Fitting an antibody to the curli assembly protein CsgC

The surface this antibody covers is a stretch of beta strands and adjoining loops on CsgC, a curli assembly protein from Methylobacterium. It mixes exposed hydrophobic side chains with acidic and basic ones. The binder is an Fv, the paired variable domains of a heavy chain and a light chain.

Target sequence: MPSLTVDPPVLCRVVESRSAETTRLALRVEAPRGTAGRYSLVVRKSDPAGTATMQQGGGFDLAPGETRDVGNLTVSVLPNGQLRIDASVLIDGRKINCGHISIYDL

Starting antibody: VH: QVQLVQSGAEVKKPGASVKVSCKASGYTFTYYSMHWVRQAPGQGLEWMGWIDIGDGTPNYAQKVQGRVTMTADTSTSTAYMDLRSLRSDDTAVYYCARRDKDTGGFVWGQGTTVTVSS VL: DIVMTQTPLSLSVTPGQPASISCKSSQSLLWSPGITELYWYLQKPGQPPQLLIYEVSNRFSGVPDRFSGSGSGTDFTLKISRVEAEDVGIYYCMQNLEAPVTFGQGTKVEIK

Here is the predicted structure of the unmutated complex.
């Protein structure tokens, strides 16, 4: 332990793949060194049909240098809809925020 | 299956040191931190700190800072907690514990009784 | 530091009757919407703590359904619908959201 500042054990982001009818959301986690942790992926949809909340969570273990989509959600969003994405990873009391907000228009 | 097996009971005099071991099996040792929690007779649970096994970085509870060293030997999958300058109020059962990735709760060792008496 | 406060500290219960234990945290234990880092343990005499409930309301594998957890934010409750002899011990709530990891003071449950 040579330093008081230590890089986070993982990097994370939400990866979005849009199609005409659906959006796939993946929580992508990269582990420079091997580590185990827990993730949370919560998606709130707001569109003309109303609101809905979808969520997924669980544990993961990643080998050194591994990148994995630890969470995956698929959602249908009507025109002028909005997705609010709350995604995070928890590693022994360290919370890493990975979320973002997407806005849809046609 | 995850197992944490601790070293046996210790009797020490005030001013001495104790080193408790915790041998881990059933998982990849370097992926997890190891926590240490103690419990004095008739008292609640007190977190002492943790060590990130992957990089060897400890985080000590303020109450024991300066008197405790947490280490690990990755070749034997064994964590150690060394408590120095023992006092009678260090008499306790000492547990190692690992956070479970699926539940977020602890998996506990069986405990090591340390008695400090003159 | 997150302070965890349990009430009561002691319960004496007639077999087959319900028990309820409160745990309050000094700040929210919410990690993300719908996930809260609050845990319940039972410690039987001479044994390490054993997990009963994780993330407020999920029973751990093998835990009887007479145990239930509830609550949100800073206020949490463990209920035992019908106390049995094997439920005797000390119950702890724990937060594992951030270091230092902190526990309630414990609630001793005894059979009358």
């Amino acid at each position: 332990m040579p330093s008081l500042t230590v890089d986070p054990p993982v990097l994370c982001r939400v990866v979005e793949s849009r199609s005409a009818e659906t959006t796939r959301l993946a929580l992508r986690v990269e582990a420079p060194r091997g580590t185990a942790g827990r993730y949370s992926l919560v998606v709130r949809k707001s569109d003309p049909a109303g609101t809905a909340t979808m969520q997924q969570g669980g544990g993961f273990d990643l080998a050194p240098g591994e990148t994995r989509d630890v969470g995956n959600l698929t959602v249908s969003v009507l025109p002028n809809g909005q997705l609010r994405i709350d995604a995070s990873v928890l590693i022994d009391g360290r919370k890493i925020n990975c979320g973002h907000i997407s806005i849809y228009d046609l | 299956q995850v197992q944490l097996v601790q070293s046996g009971a210790e009797v020490k005099k005030p001013g001495a040191s104790v080193k408790v071991s915790c041998k881990a099996s059933g998982y990849t040792f370097t992926y997890y931190s190891m926590h240490w929690v103690r419990q004095a007779p008739g008292q609640g649970l007190e977190w002492m700190g943790w060590i990130d096994i992957g990089d060897g970085t400890p985080n000590y509870a303020q109450k024991v800072q300066g008197r405790v060293t947490m280490t690990a030997d990755t070749s034997t999958s064994t964590a150690y907690m060394d408590l120095r300058s023992l006092r009678s109020d260090d008499t306790a059962v000492y547990y190692c514990a690992r956070r479970d990735k699926d539940t977020g709760g602890f998996v506990w060792g069986q405990g090591t009784t340390v008695t400090v008496s003159s | 530091d997150i302070v965890m406060t349990q009430t009561p500290l002691s319960l004496s219960v007639t077999p087959g009757q319900p028990a309820s234990i409160s745990c309050k945290s000094s700040q929210s234990l919410l990690w993300s919407p719908g996930i809260t880092e609050l845990y319940w343990y039972l410690q039987k005499p001479g044994q390490p703590p054993q997990l009963l409930i994780y993330e407020v309301s999920n029973r751990f594998s093998g835990v009887p359904d007479r145990f239930s957890g509830s609550g949100s934010g800073t206020d949490f409750t463990l209920k035992i619908s019908r106390v049995e002899a094997e439920d005797v011990g000390i119950y702890y709530c724990m937060q594992n959201l951030e270091a230092p990891v902190t526990f309630g003071q414990g609630t001793k449950v005894e059979i009358k």

Every structure and binding outcome here is a computer prediction, not a measurement. Residues are numbered sequentially along each chain, not by an antibody convention. Each round alters the current lead, the best design so far, and is judged against it.

At the start, the heavy-chain binding loops (CDRs) meet the target around Ala36, Asp61 and Asp92. Light-chain Trp31 lies across the strands, against target residues including Tyr39, Leu90 and Lys95, while light-chain Glu37 and Glu55 form salt bridges with target Arg38.

Round 1 puts leucine in place of heavy-chain Pro58, in CDR-H2, and predicted affinity is essentially unchanged. Neither residue keeps a stable contact with CsgC, which probably explains the indifference. The starting design remains the current lead.

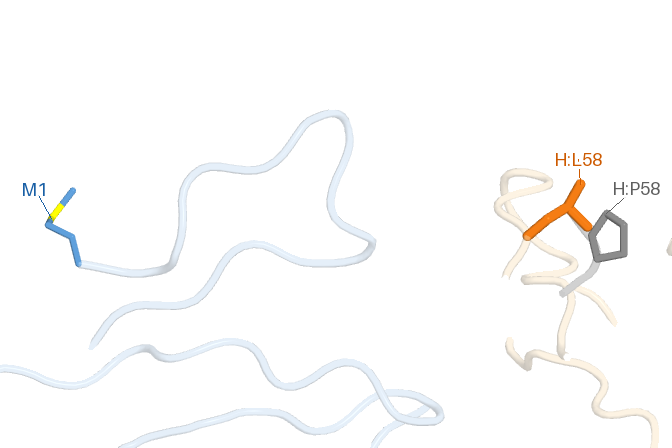
Leucine in place of heavy-chain Pro58, with the old side chain gray, the new one orange and target Met1 blue. These views use one predicted model apiece and draw its polar contacts as dashes; a bond that most other predictions lack is treated as absent in the text.

Round 2 combines methionine in place of heavy-chain Tyr31, glutamate in place of heavy-chain Lys101 and arginine in place of light-chain Glu37. Predicted affinity falls steeply, and the set is dropped. The variant cannot be placed reliably on the target, so only the old contacts offer clues. Tyr31, in CDR-H1, rests against target Gly34, Thr35, Asp61 and Leu62. Lys101, in CDR-H3, lies along target Gly59 to Asp61, and Glu37, in CDR-L1, pairs with target Arg38. The charge reversals could set acid beside acid and base beside base, though no single substitution can be blamed.

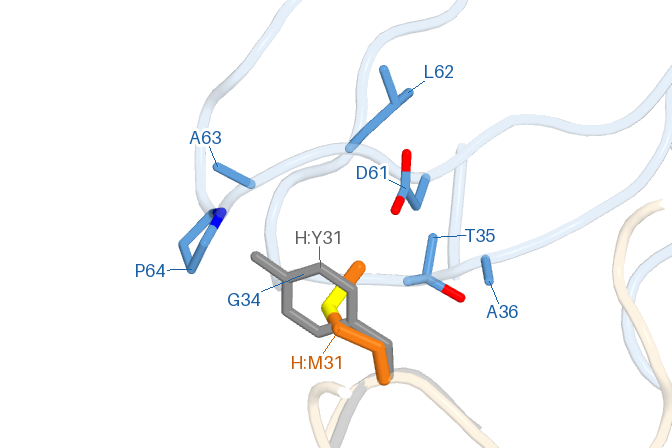
Methionine in place of heavy-chain Tyr31, overlaid on the earlier design's pose, near target Gly34 to Ala36 and Asp61 to Pro64.

In round 3, alanine in place of heavy-chain Asp55 (CDR-H2) with leucine in place of light-chain Pro33 (CDR-L1) is predicted to be harmless. Alanine gives up a salt bridge to target Arg33, leucine leans on target Val42 as proline does, and heavy-chain Trp50 gains contact with target Asp92. The bridge may be worth little, or the changes may offset each other. The current lead stands.

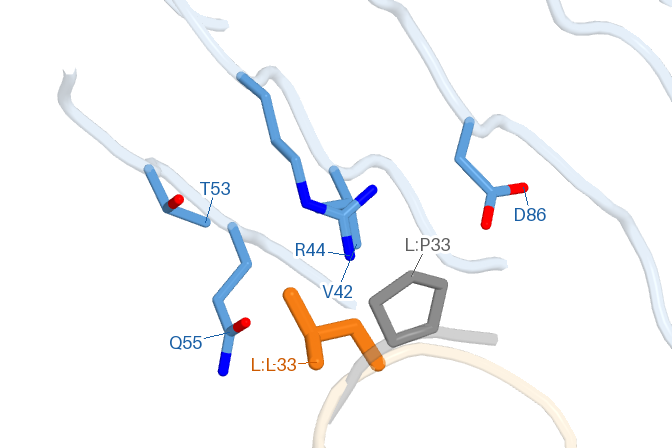
Leucine in place of light-chain Pro33, with target Val42, Arg44, Thr53, Gln55 and Asp86.

Round 4 tries threonine in place of heavy-chain Arg99, in CDR-H3, and predicted affinity rises. The arginine touches target Leu90 but holds its positive charge close to target Arg38. Threonine makes no persistent contact in this model, so relief of repulsion is the likely benefit: removing a poor interaction can matter as much as adding a good one. Elsewhere, heavy-chain Trp50 settles against target Asp92 and heavy-chain Lys101 leaves target Phe60. This variant becomes the current lead.

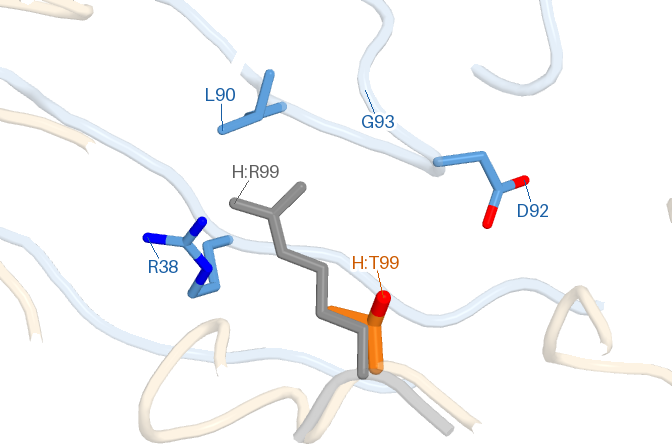
Threonine in place of heavy-chain Arg99, with target Arg38, Leu90, Asp92 and Gly93.

In round 5, tryptophan in place of heavy-chain Gly104, also in CDR-H3, is predicted to be harmful. Glycine only grazes target Arg38, whereas tryptophan presses against it and against target Gly37 and Leu90 to Asp92. However, light-chain Trp31 loses its hydrogen bond to target Ser88, and light-chain Pro33 loses contact with target Asp86. The bulky ring may gain its contacts by nudging the light chain out of position. Glycine stays.

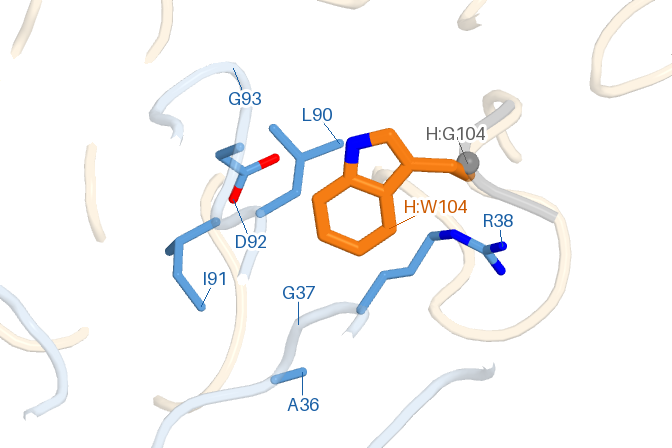
Tryptophan in place of heavy-chain Gly104, with target Ala36 to Arg38 and Leu90 to Gly93.

Round 6 brings threonine in place of light-chain Ser32 (CDR-L1) and serine in place of light-chain Asn96 (CDR-L3). Predicted affinity falls, so neither is kept. Threonine preserves the hydrogen bond to target Ser40 and adds packing there, while position 96 remains at the fringe of the interface. Light-chain Leu97 gains contact with target Lys95, but light-chain Trp31 loses a backbone hydrogen bond to that lysine, and light-chain Pro33 parts from target Asp86. A small shift of CDR-L1, caused by either substitution, could account for the result.

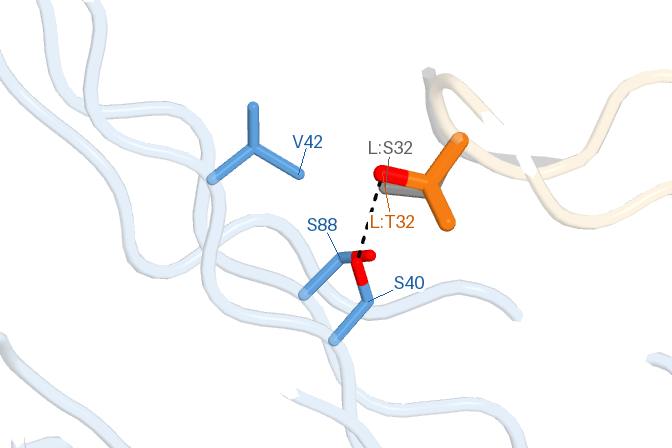
Threonine in place of light-chain Ser32, with target Ser40, Val42 and Ser88.

Round 7 pairs glycine in place of heavy-chain Ser33 (CDR-H1) with valine in place of light-chain Pro33, and the pair is predicted to be helpful. Serine's side chain hydrogen-bonds to target Asp92, and glycine does so through its backbone. Valine keeps proline's hydrophobic contact with target Val42 but not those with Arg44 and Asp86. Heavy-chain Tyr31 now reaches target Ala63, and heavy-chain Lys101 regains target Phe60. The loops may be seating better, although the contacts do not show which substitution matters. Both enter the current lead.

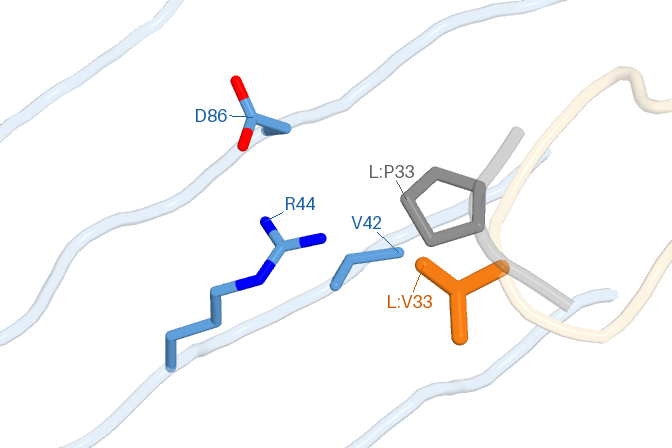
Valine in place of light-chain Pro33, with target Val42, Arg44 and Asp86.

With tyrosine in place of heavy-chain Trp50 (CDR-H2) and aspartate in place of light-chain Gly34 (CDR-L1), predicted affinity falls in round 8. Tryptophan spans target Asp92 and Arg94, but the smaller tyrosine reaches only Asp92. Aspartate rests against target Gln55, which glycine scarcely meets. The cost could lie in reduced aromatic coverage or in the loss of glycine's backbone freedom. The pair is set aside.

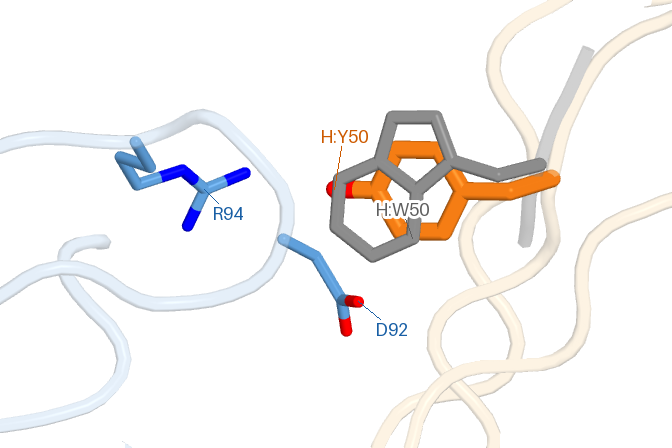
Tyrosine in place of heavy-chain Trp50, with target Asp92 and Arg94.

Round 9 puts threonine in place of heavy-chain Pro58, and predicted affinity holds about level. Like proline and leucine, threonine finds no lasting partner on CsgC, suggesting a tolerant position. The current lead keeps proline.

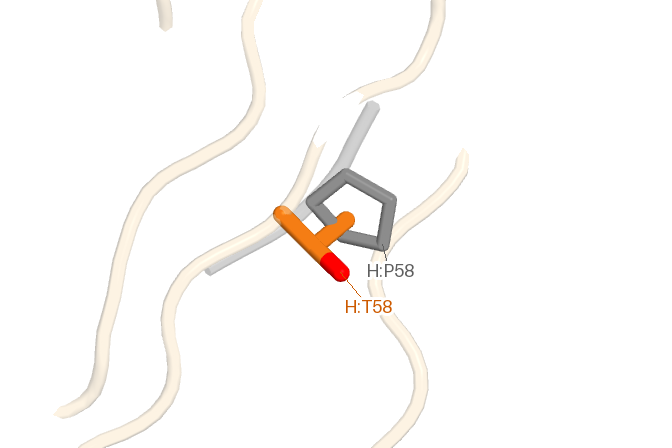
Threonine in place of heavy-chain Pro58, with no target residue near enough to draw.

In round 10, lysine in place of heavy-chain Asp52, in CDR-H2, is predicted to be very harmful. Aspartate forms salt bridges with target Arg33 and Arg94; lysine forfeits them and brings a positive charge up to Arg94. Heavy-chain Trp50 also loses contact with that arginine, and heavy-chain Lys101 with target Asp61. Because the substitution stands alone, it is good evidence that this basic patch favors an acid over a base. Asp52 stays.

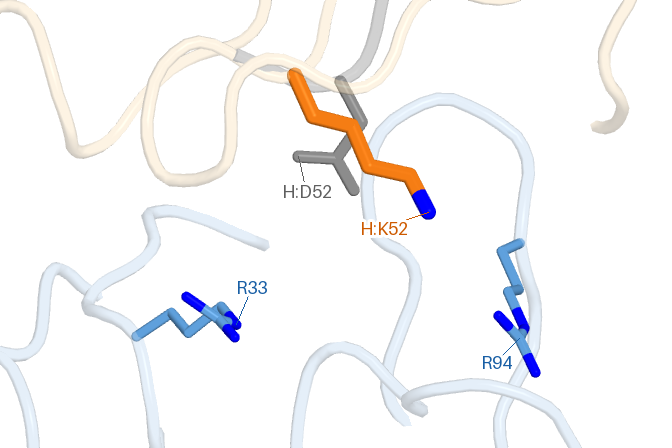
Lysine in place of heavy-chain Asp52, with target Arg33 and Arg94.

Round 11 introduces threonine in place of heavy-chain Asp52, valine in place of heavy-chain Thr99 and aspartate in place of light-chain Glu55 (CDR-L2). Predicted affinity falls sharply, and none is retained. Threonine at 52 loses the salt bridges to target Arg33 and Arg94. Thr99 hydrogen-bonds to target Asp92 in the current lead, but valine, similar in shape and lacking the hydroxyl, can only rest against it. The shortened light-chain acid still pairs with target Arg38. The lost heavy-chain polar contacts are thus the likelier causes, in unknown proportion.

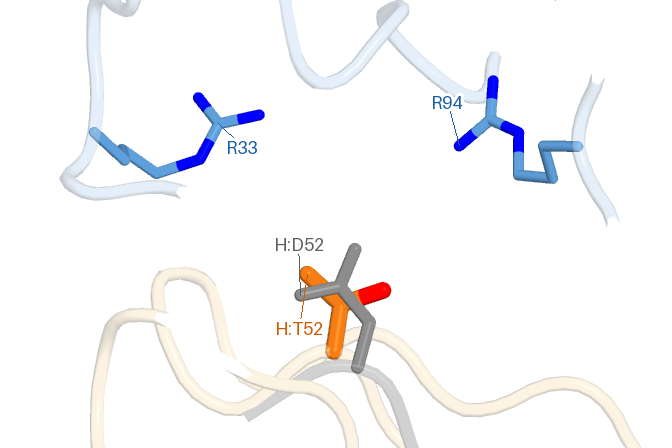
Threonine in place of heavy-chain Asp52, with target Arg33 and Arg94.

Round 12 combines histidine in place of heavy-chain Tyr31, alanine in place of heavy-chain Asp55 and glutamine in place of light-chain Ala99 (CDR-L3). Predicted affinity rises, and all three join the current lead. Histidine covers less surface than tyrosine, but it keeps the contacts with target Gly34 and Thr35 and the backbone-to-backbone hydrogen bond with Ala36. Its polar ring adds hydrogen bonds to target Asp61 and the backbone of Leu62. Glutamine reaches the backbone of target Asp92 with a hydrogen bond, where the short alanine has no steady contact.

Heavy-chain Tyr32 and Trp50 also gain hydrogen bonds, to target Asp61 and Asp92 respectively, while heavy-chain Gly33 loses its bond to Asp92 and heavy-chain position 55 gives up its bridge to target Arg33. The new hydrogen bonds plausibly outweigh the losses, but the credit belongs to the set.

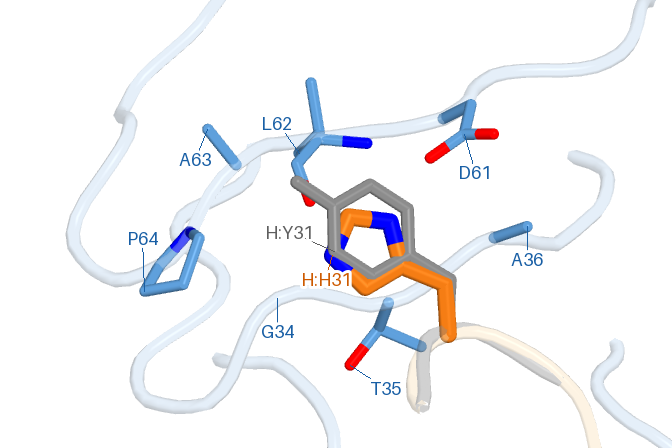
Histidine in place of heavy-chain Tyr31, with target Gly34 to Ala36 and Asp61 to Pro64.

In round 13, lysine in place of heavy-chain Gly104 together with phenylalanine in place of light-chain Ser32 is predicted to be severely harmful. No trustworthy bound arrangement emerges, so any explanation is tentative. Lysine would bring bulk and positive charge near target Arg38, and phenylalanine cannot supply serine's side-chain hydrogen bond to target Ser40. Both are discarded.

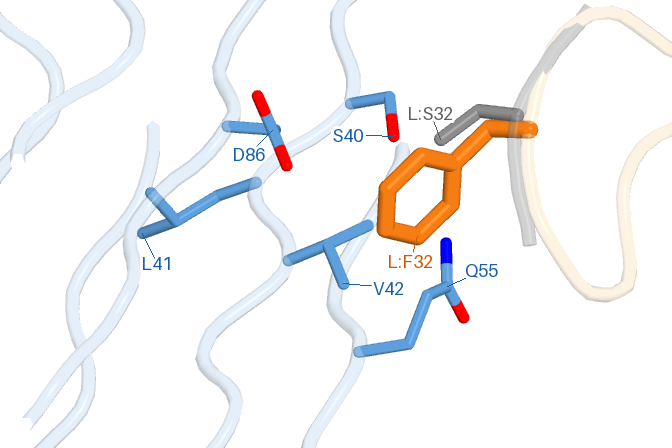
Phenylalanine in place of light-chain Ser32, overlaid on the earlier design's pose, near target Ser40 to Val42, Gln55 and Asp86.

Round 14 puts arginine in place of heavy-chain Gly33 and glutamate in place of heavy-chain Gly104, and predicted affinity falls a long way. Locally the changes look attractive: where the glycines hardly meet CsgC, arginine forms a salt bridge with target Asp92 and hydrogen bonds to Thr35 and the Ala36 backbone, and glutamate lies against target Arg38. Yet heavy-chain Trp50 loses its hydrogen bond to target Asp92, heavy-chain Asp52 its bridge to target Arg94, and heavy-chain Lys101 its contact with target Phe60. The larger side chains appear to disrupt more than they add, and the glycines remain.

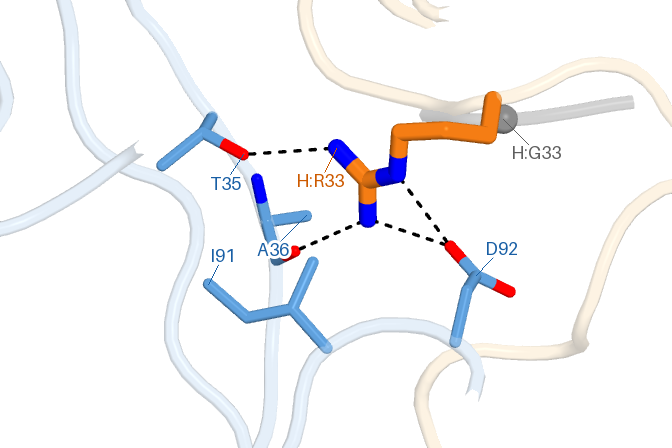
Arginine in place of heavy-chain Gly33, with target Thr35, Ala36, Ile91 and Asp92.

Asparagine in place of heavy-chain Asp100, in CDR-H3, is predicted to be harmless in round 15. Either residue merely brushes target Arg38, so the charge seems to contribute little. Heavy-chain Gly33 recovers its backbone hydrogen bond to target Asp92 without evident benefit, and the current lead is unchanged.

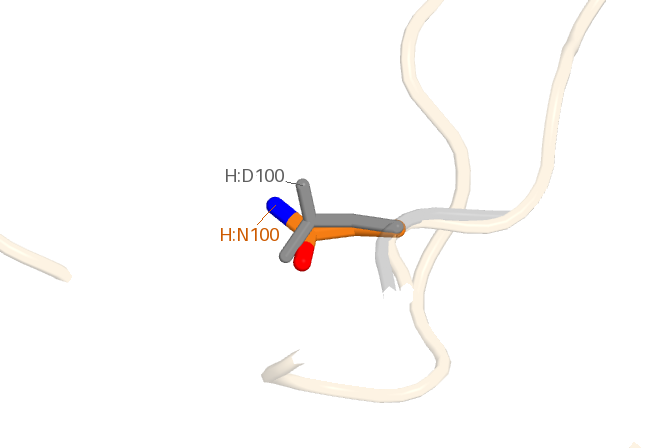
Asparagine in place of heavy-chain Asp100, with no target residue near enough to draw.

Round 16 tries lysine in place of heavy-chain Ala55, and predicted affinity stays about the same. Lysine lies against target Arg33, which alanine hardly reaches, and forms a salt bridge with target Asp7. Salt bridges often yield little net gain, since charged groups must shed water to form them, and that may hold for both aspartate and lysine here. Alanine is kept.

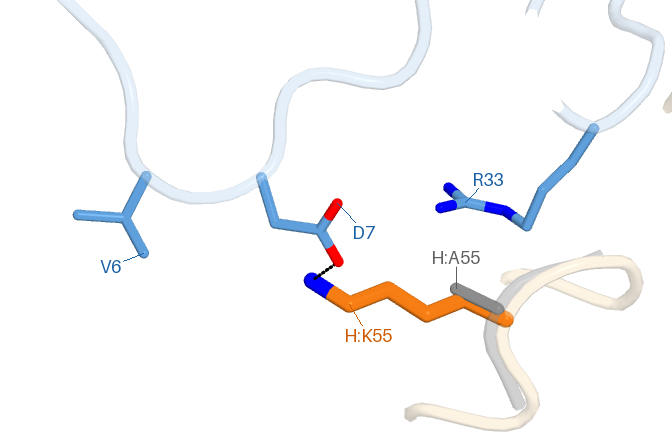
Lysine in place of heavy-chain Ala55, with target Val6, Asp7 and Arg33.

Round 17 brings lysine in place of heavy-chain Gly54 (CDR-H2), lysine in place of heavy-chain Gly104 and aspartate in place of light-chain Glu55. Predicted affinity falls heavily, and the current lead stands. The variant's position on CsgC is too uncertain to read contacts from. Gly54 sits near target Arg33 and Gly104 near target Arg38, so lysines could cause crowding or repulsion. The shorter acid still bridges to Arg38 in round 11, but it appears only in combinations that fare badly, so its own effect is unknown.

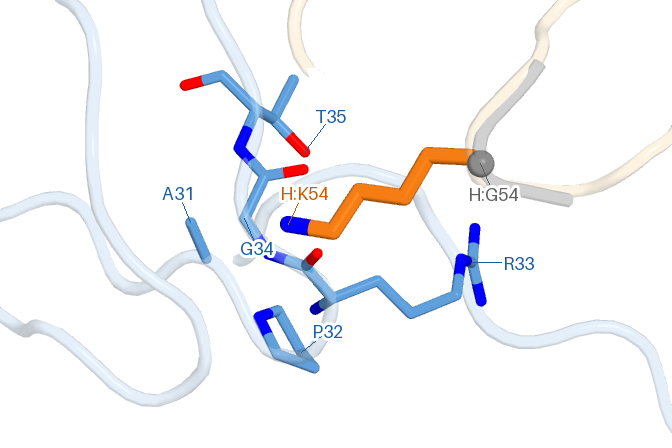
Lysine in place of heavy-chain Gly54, overlaid on the earlier design's pose, near target Ala31 to Thr35.

The best design overall is the one from round 12: VH: QVQLVQSGAEVKKPGASVKVSCKASGYTFTHYGMHWVRQAPGQGLEWMGWIDIGAGTPNYAQKVQGRVTMTADTSTSTAYMDLRSLRSDDTAVYYCARTDKDTGGFVWGQGTTVTVSS VL: DIVMTQTPLSLSVTPGQPASISCKSSQSLLWSVGITELYWYLQKPGQPPQLLIYEVSNRFSGVPDRFSGSGSGTDFTLKISRVEAEDVGIYYCMQNLEQPVTFGQGTKVEIK

It differs from the start by heavy-chain His31, Gly33, Ala55 and Thr99 and light-chain Val33 and Gln99. Its predicted affinity is far above that of the starting antibody, and its interface is modelled with confidence.

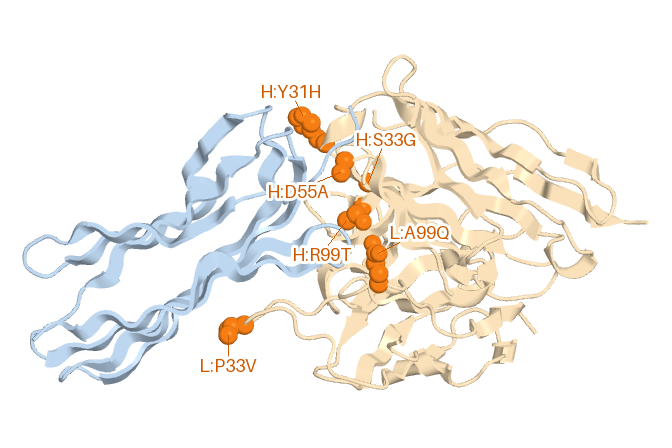
The whole final complex, with the target pale blue, the binder pale orange and the side chains that differ from the start as orange spheres.

The predictions favor, first, a binder that respects the target's arginines. That means an acid at heavy-chain 52 facing target Arg94, and a small neutral residue such as threonine at heavy-chain 99 near target Arg38. Single substitutions show that positive charge is the poorer choice at both positions. Light-chain Glu37, Glu55 and Tyr39 supply the partners for Arg38, although none is tested alone.

They also favor hydrogen-bonding side chains around the target's aspartates: heavy-chain His31 and Tyr32 at Asp61, and heavy-chain His35, Trp50 and Thr99 with light-chain Gln99 at Asp92. Across the strands, the favored design has a broad aromatic ring at light-chain 31, a small hydroxyl-bearing residue at light-chain 32 for target Ser40, and a compact hydrophobic one at light-chain 33 for target Val42, with heavy-chain Lys101 lying along target Gly59 to Asp61.

Heavy-chain positions 55, 58 and 100 tolerate the alternatives tried. Glycine is favored at heavy-chain 104 and, less certainly, at heavy-chain 33. Bulky side chains are best avoided there, because in these models their new contacts come with losses elsewhere in the interface.